# Side-chain changes in a minibinder against a Ferroplasma nuclease domain

The target was a PD-(D/E)XK nuclease domain-containing protein from Ferroplasma, possibly represented here by a single domain. The site consisted mainly of helical surface, with contributions from a strand and nearby loops.

Target sequence: MPGGSGTRTGTGQELMIESLLEFNHYDYKKQVFIGKQLFNNRYKADFVVDNSIIVSLKWQQVAGTAEQKVIYEIASLIKIIENDNFKKAYVVIGGNGFSQNAKEYLFSQEHRNILKHGDLVENIGVEDFIARLNNHNL

Starting minibinder, 68 residues: QPDRKLRFLVYDKKTGKFYQVELDDNTVKVFESDKNGNIISSQSITFSSIDDVFEKFPDIVFLYIIRQ

Backbone model:
Amino acid sequence: MPGGSGTRTGTGQELMIESLLEFNHYDYKKQVFIGKQLFNNRYKADFVVDNSIIVSLKWQQVAGTAEQKVIYEIASLIKIIENDNFKKAYVVIGGNGFSQNAKEYLFSQEHRNILKHGDLVENIGVEDFIARLNNHNL
Amino acid sequence: QPDRKLRFLVYDKKTGKFYQVELDDNTVKVFESDKNGNIISSQSITFSSIDDVFEKFPDIVFLYIIRQ
Repeated sequence: MPGGSGTRTGTGQELMIESLLEFNHYDYKKQVFIGKQLFNNRYKADFVVDNSIIVSLKWQQVAGTAEQKVIYEIASLIKIIENDNFKKAYVVIGGNGFSQNAKEYLFSQEHRNILKHGDLVENIGVEDFIARLNNHNL
Repeated sequence: QPDRKLRFLVYDKKTGKFYQVELDDNTVKVFESDKNGNIISSQSITFSSIDDVFEKFPDIVFLYIIRQ
């Protein structure tokens, strides 16, 4: 049988976002390769919504390396959007794994001051992202 | 903001019951709820992750976030 034995796949956070997308009738794809990062390695988006909006979940409950990598990913997303037909990307920040200083930097959108076309990427908290999702304001 | 408790109204397609799922630091609590977002029991089930919630309730659908 092909790998669909009825068992869910993905992290609980990914399943939660997928459930919200399904309930709100979005067209979406999950875990899809959509381009190349800065160093030409492949980029796999957590979600692509309506074939135009990239969603990256950075949802950590414990400290990890995502905080150190987030600028590289933002720059990579800008490159991908500029080379294709995407409109924007959301970097969705959740959990307690990010330091307060990192959260302050991300939510201030300071990357827009240091990266050309940084306006194509918005760093957004999980609560605010889900509110936009529910209201069709993505 | 990412540091606040997040609370969701959810629906279990298998049982027809509503719950509220609360995410807090390292725990997830599930409360029985009515369809209007009122908690109907003081009892809760505590899980260590959202993954465990989906294992216990494989047919739940997250409906919307309840803003506090």

The target presented hydrophobic side chains (M16, L20, F23, W59, V126 and I130) alongside polar ones (S19, N24, N96, E127, D128 and N134). The binder initially met this surface chiefly through its first and fifth strands and its helix.

All structures and effects on binding were computed, not measured. Each variant was made from, and compared with, the best design up to that point, called the working design. Below, target residues are labelled as such, and all others belong to the binder.

## 1. Q1->S + L6->M

The predicted effect of Q1->S + L6->M was positive, and this variant became the working design. In the first strand, L6 had rested against target V126 and E127. Methionine kept those contacts and also reached target W59, plausibly because its longer, flexible side chain could extend to the indole ring. S1 gave up the glancing contacts of Q1, and L63 lost a backbone hydrogen bond to target N134. Neither mutation was tested alone.

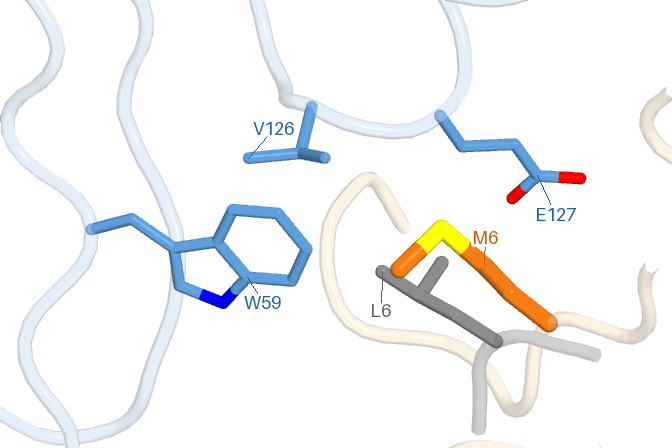
L6->M, with the old side chain in gray, the new one in orange, and target W59, V126 and E127 in blue. In every panel, a dashed line is a polar contact in that particular model; the description keeps to bonds found in a majority of the models.

## 2. D51->E + F54->Q + I65->W

With D51->E + F54->Q + I65->W, the modelled interface deteriorated sharply, and the binder could not be placed reliably. In the helix, D51 had hydrogen-bonded to the backbone of target G12, while F54 covered target G12, L15 and M16. In the fifth strand, I65 had lain against target E127 and I130. A polar glutamine may have suited the nonpolar patch poorly, or tryptophan may have been too bulky.

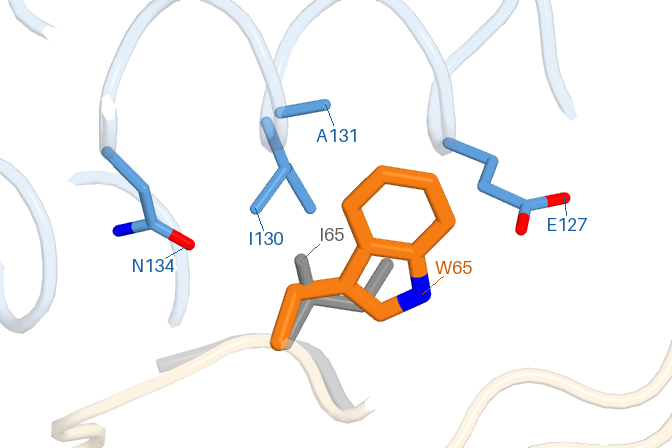
I65->W laid onto the working design's pose, near target E127, I130, A131 and N134.

## 3. F8->L + L23->T + L63->G

F8->L + L23->T + L63->G had a strongly negative predicted effect, leaving no dependable binding mode. All three mutations shrank hydrophobic strand residues: F8 had contacted target M16 and I130, L23 target M16 and W59, and L63 target F23. The combined loss of nonpolar surface was a likely cause, and glycine may also have loosened the fifth strand.

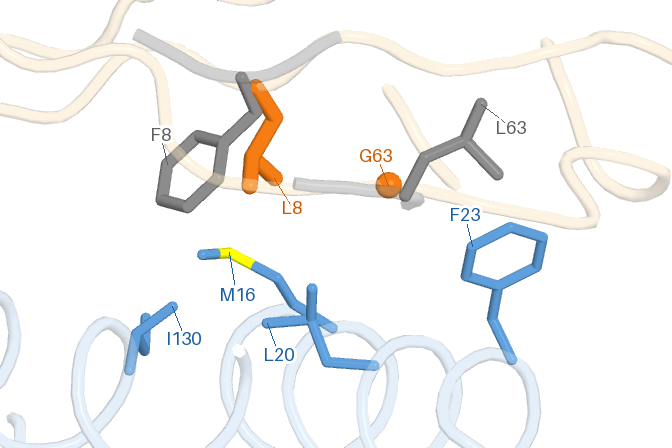
L63->G and F8->L laid onto the working design's pose, with target M16, L20, F23 and I130.

## 4. I50->L + Y64->R + I65->L

The predicted effect of I50->L + Y64->R + I65->L was roughly neutral, so the working design was retained. In the helix, L50 stayed against target G12 and Q13 but exchanged target W59 for target M16. R64 and L65 only grazed the surface around target N134 that their predecessors had engaged. M6 also left target W59, while D25 gained a backbone hydrogen bond to target Q61. The gains may have offset the losses.

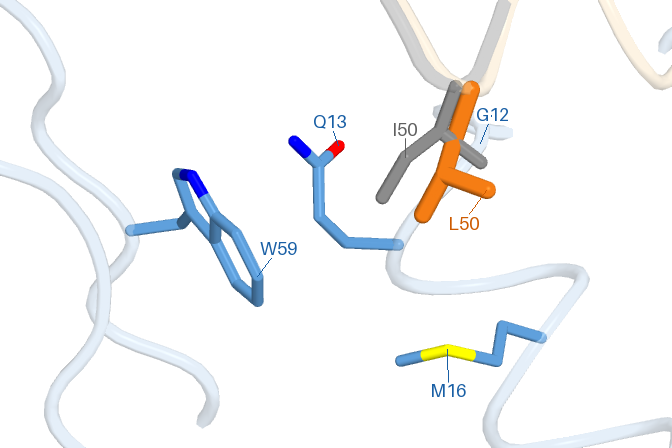
I50->L beside target G12, Q13, M16 and W59.

## 5. F8->L + V21->A + D24->S

F8->L + V21->A + D24->S left the modelled interface about as good as before and was not carried forward. L8 kept contact with target I130 and met target L20 in place of target M16. Meanwhile, I50 picked up target M16, and M6 traded target W59 for target I130. Positions 21 and 24 made no lasting target contact in either form. An aromatic ring thus appeared dispensable at position 8.

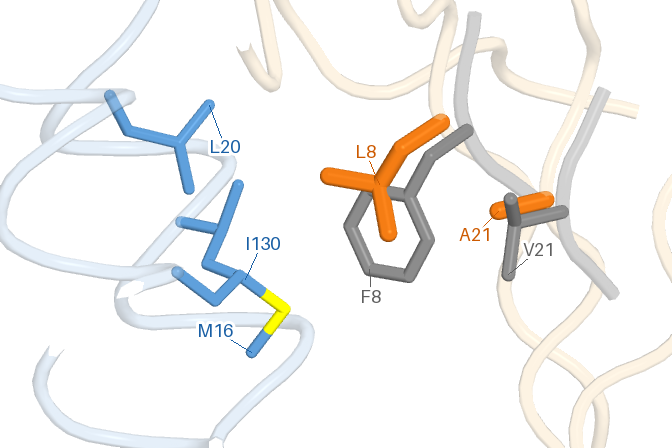
F8->L and V21->A, shown with target M16, L20 and I130.

## 6. R4->E + M6->I + Y64->D

For R4->E + M6->I + Y64->D, the predicted effect was strongly negative, and no reliable complex emerged. R4 had formed a salt bridge with target E127, which glutamate might instead repel. Branched isoleucine may have fitted poorly where M6 reached target W59, and aspartate removed the ring that had lain on target N134. Their individual contributions were unresolved.

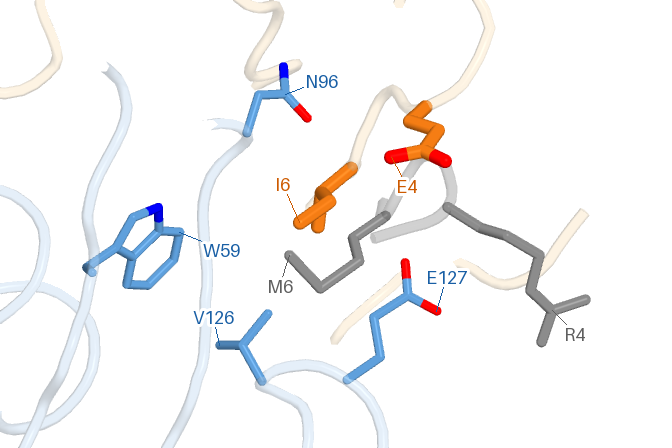
M6->I and R4->E near target W59, N96, V126 and E127.

## 7. I65->P

I65->P made the modelled interface deteriorate severely, leaving the binder's placement uncertain. I65 had combined packing against target E127 and I130 with a backbone hydrogen bond to target N134. Proline lacks an amide hydrogen and restricts backbone geometry, so it probably disturbed both the fifth strand and its contacts.

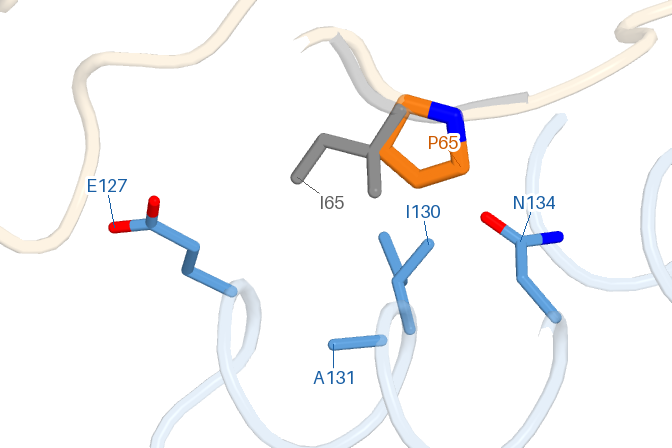
I65->P laid onto the working design's pose, facing target E127, I130, A131 and N134.

## 8. D25->S + D59->W

The loop mutations D25->S + D59->W had a negative predicted effect. W59 settled against target M1, which D59 had only brushed, and S25 and N26 formed hydrogen bonds to target N96. However, M6 and I50 lost target W59, and F54 lost target M16. New contacts at the periphery apparently did not repay the loss of central hydrophobic packing.

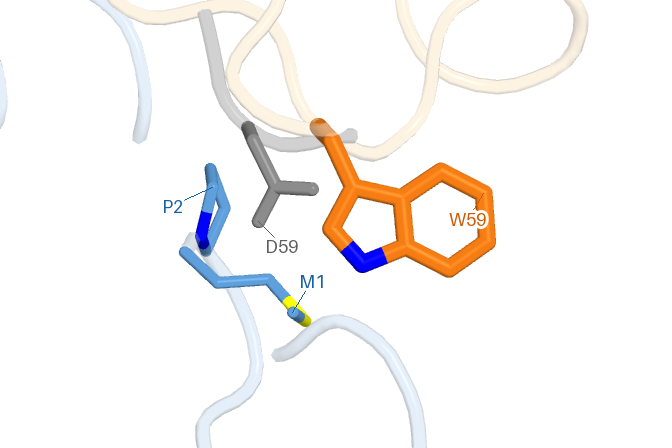
Binder D59->W next to target M1 and P2.

## 9. Y64->I + R67->F

The modelled interface deteriorated greatly with Y64->I + R67->F, and no trustworthy arrangement was found. Y64 had leaned on target N134, while R67 lightly touched target E127 and A131. Losing the tyrosine ring, or a positive charge near an acidic patch, could have contributed, although these modest contacts did not fully explain so large an effect.

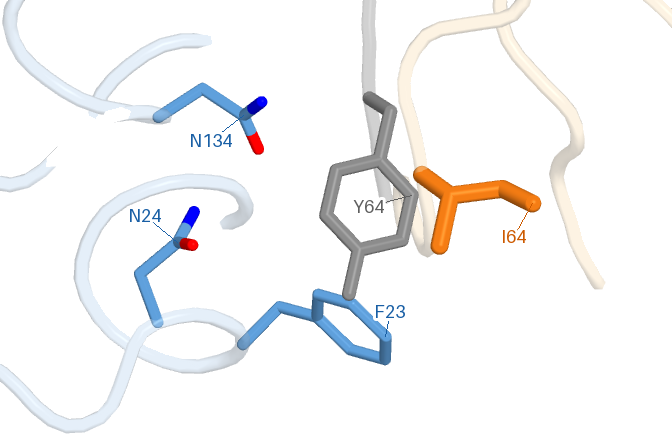
Y64->I with target F23, N24 and N134.

## 10. R4->K + D59->H + R67->H

R4->K + D59->H + R67->H produced a large negative predicted effect, with no well-defined pose. Of these loop residues, R4 had paired with target E127, whereas D59 and R67 had only skimmed the target. Lysine preserves positive charge, but histidine is mostly neutral, so attraction at position 67 may have weakened. The earlier contacts offered no firm explanation.

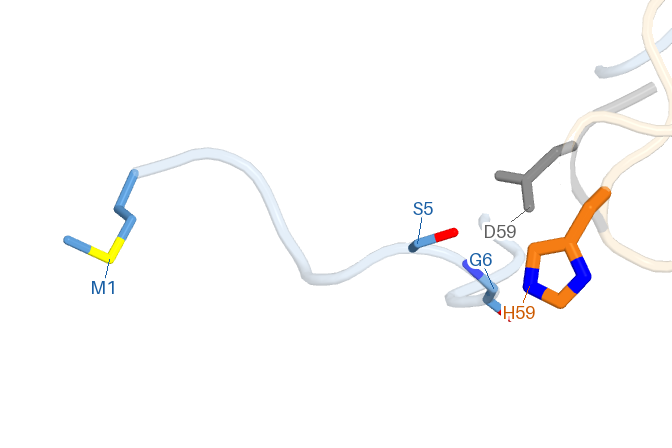
D59->H near target M1, S5 and G6.

## 11. N26->Y + D51->N

After N26->Y + D51->N, the modelled interface deteriorated. Locally, little changed: Y26 remained marginally in touch with target N96, and N51 preserved the hydrogen bond to the backbone of target G12. The binder as a whole shifted, however, separating M6 and I50 from target W59 and breaking the backbone hydrogen bond between F62 and target S19. Which mutation drove the shift was unclear.

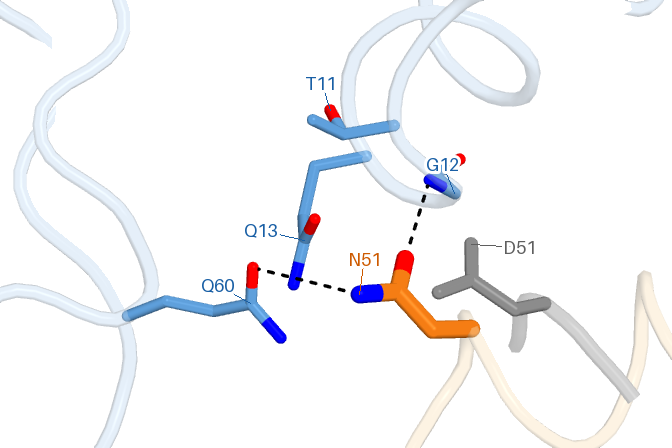
D51->N beside target T11, G12, Q13 and Q60.

## 12. R4->G

The predicted effect of R4->G was strongly positive, and the mutation joined the working design. The salt bridge to target E127 disappeared, and G4 made no stable target contact, but S1 gained a backbone hydrogen bond to that same glutamate. Glycine's flexibility may have let the N-terminal loop settle more favorably. Because the mutation stood alone, it showed that the models did not require this salt bridge.

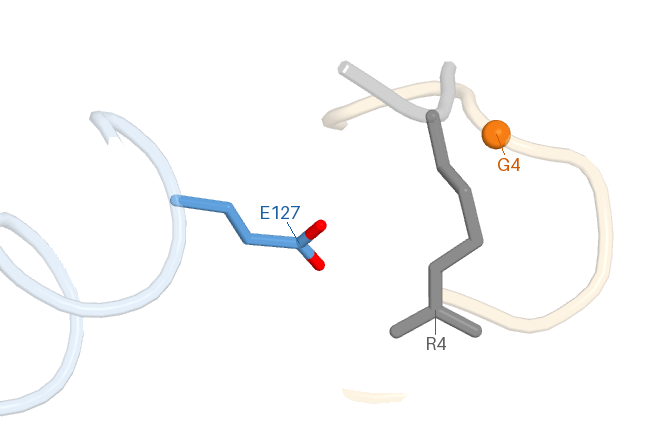
R4->G and target E127.

## 13. E55->D

E55->D had essentially no predicted effect and was not adopted. In the helix, E55 had lacked a persistent target partner, whereas D55 formed a salt bridge with target R8. Exposed ion pairs compete with water, which may explain why this one brought no clear benefit.

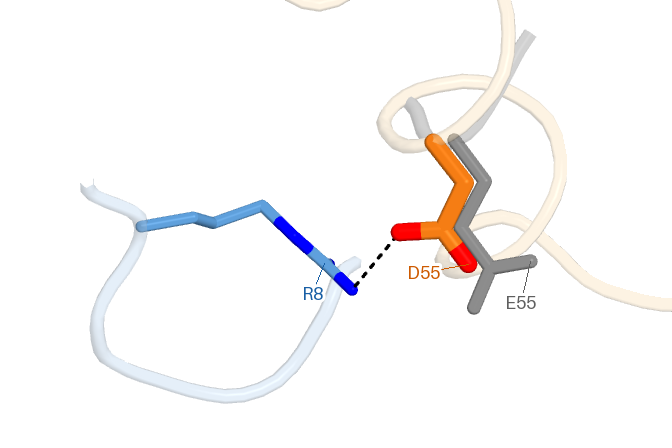
E55->D and target R8.

## 14. L23->F + E55->D

With L23->F + E55->D, the predicted effect was strongly negative. Since E55->D alone had been neutral, the second-strand phenylalanine was the likelier cause. Binder F23 contacted target M16 and W59, as leucine had, but I50 lost its contact with target W59, suggesting that the larger ring crowded this cluster. D55 formed no salt bridge here, and a new one between R67 and target E127 did not compensate.

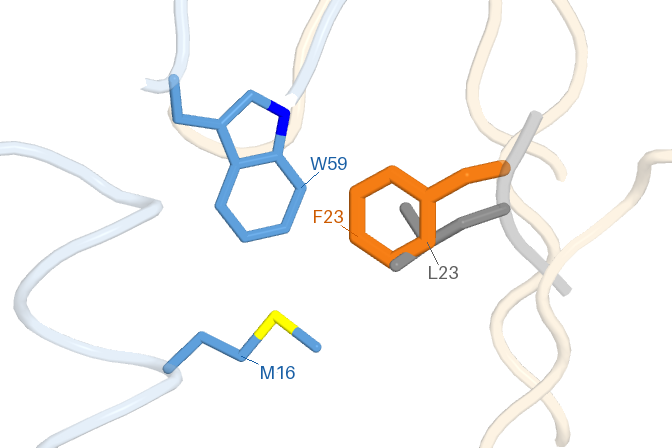
Binder L23->F with target M16 and W59.

## 15. I65->P

When I65->P was introduced into the working design carrying G4, the modelled interface deteriorated sharply. P65 touched target N134 but lost the backbone hydrogen bond to it, along with packing against target E127 and I130. Other contacts rearranged: F8 moved from target M16 to target L20, and Y64 replaced V61 against target F23. This pattern was consistent with a distorted fifth strand.

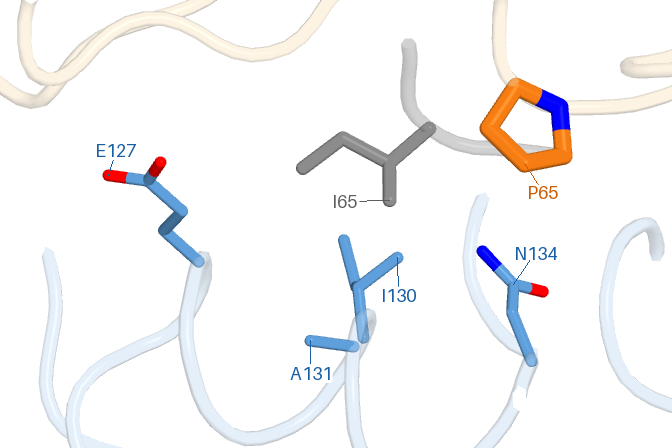
I65->P with target E127, I130, A131 and N134.

## 16. K5->I + F8->L + T46->I

The modelled interface improved with K5->I + F8->L + T46->I, and all three mutations were carried forward. L8 retained the contacts of F8 with target M16 and I130 and added target L20. M6 gained target I130, and L63 recovered its backbone hydrogen bond to target N134, although L23 lost target W59.

Neither I5 nor I46 contacted the target consistently, but they might have influenced the binder's conformation, as isoleucine favors extended backbones. F8->L had also been part of the neutral variant 5, so the gain could not be assigned to it alone.

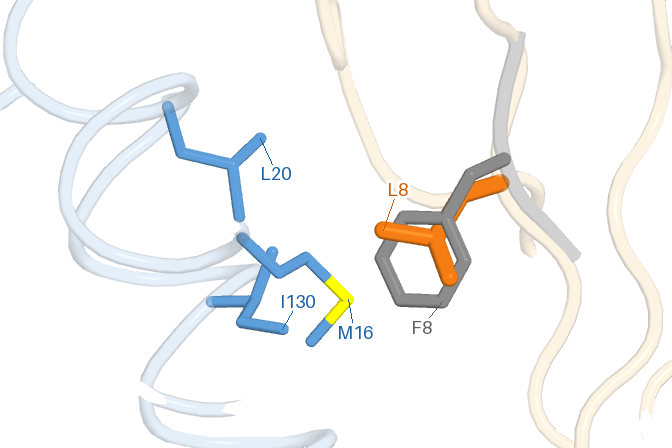
F8->L among target M16, L20 and I130.

## 17. I65->P

In the updated working design, I65->P had a strongly negative predicted effect. I65 had contacted target E127, I130 and A131 and formed a backbone hydrogen bond to target N134, whereas proline kept only target I130. Nearby L63 lost its backbone hydrogen bond to target N24, and L8 lost target L20. Proline was thus unfavorable in all three backgrounds, probably because this position needed a regular strand backbone.

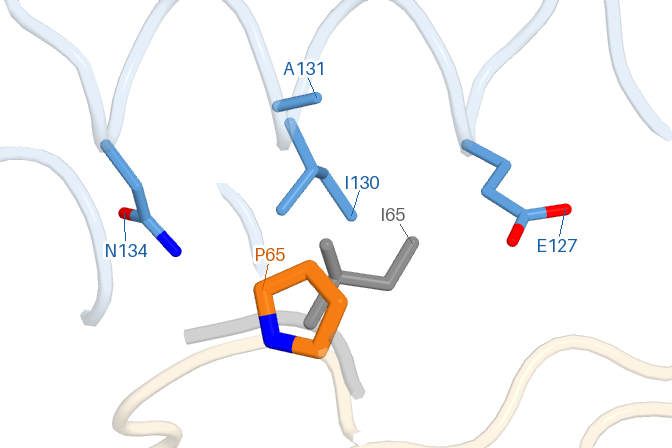
I65->P beside target E127, I130, A131 and N134.

## The final design and what the predictions favored

Variant 16 was the best design overall. It carried Q1->S + R4->G + K5->I + L6->M + F8->L + T46->I, and its confidently modelled interface was greatly improved over that of the starting binder.

Final sequence: SPDGIMRLLVYDKKTGKFYQVELDDNTVKVFESDKNGNIISSQSIIFSSIDDVFEKFPDIVFLYIIRQ

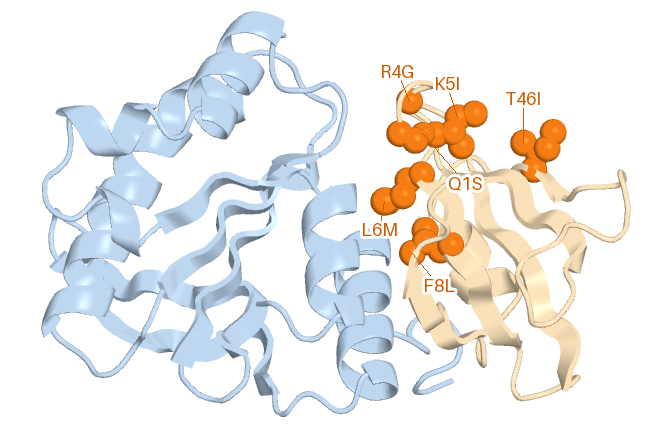
The final complex, with the target in pale blue, the binder in pale orange, and side chains that differ from the start as orange spheres.

The predictions favored well-fitted hydrophobic coverage of the target's helices and the neighboring target W59. Flexible M6 spanned target W59, V126 and I130, while medium-sized L8 fitted among target M16, L20 and I130. From the binder's helix, aliphatic I50 and aromatic F54 covered the surface around target G12, and D51 hydrogen-bonded to its backbone.

The fifth strand supplied both nonpolar side chains and backbone hydrogen bonds. V61 and L63 met target F23, F62 met target M16 and L20, and I65 met target I130, with backbone bonds to target S19, N24 and N134. Near the acidic target E127 and D128, the models preferred glycine to arginine at position 4, while R67 provided salt bridges in the final design.

The predictions argued most clearly against proline at position 65, and probably against phenylalanine at binder position 23. Combinations that stripped central hydrophobic side chains or replaced R67 also fared poorly, although their individual mutations were not isolated. Added peripheral hydrogen bonds and salt bridges were not in themselves enough to improve predicted binding.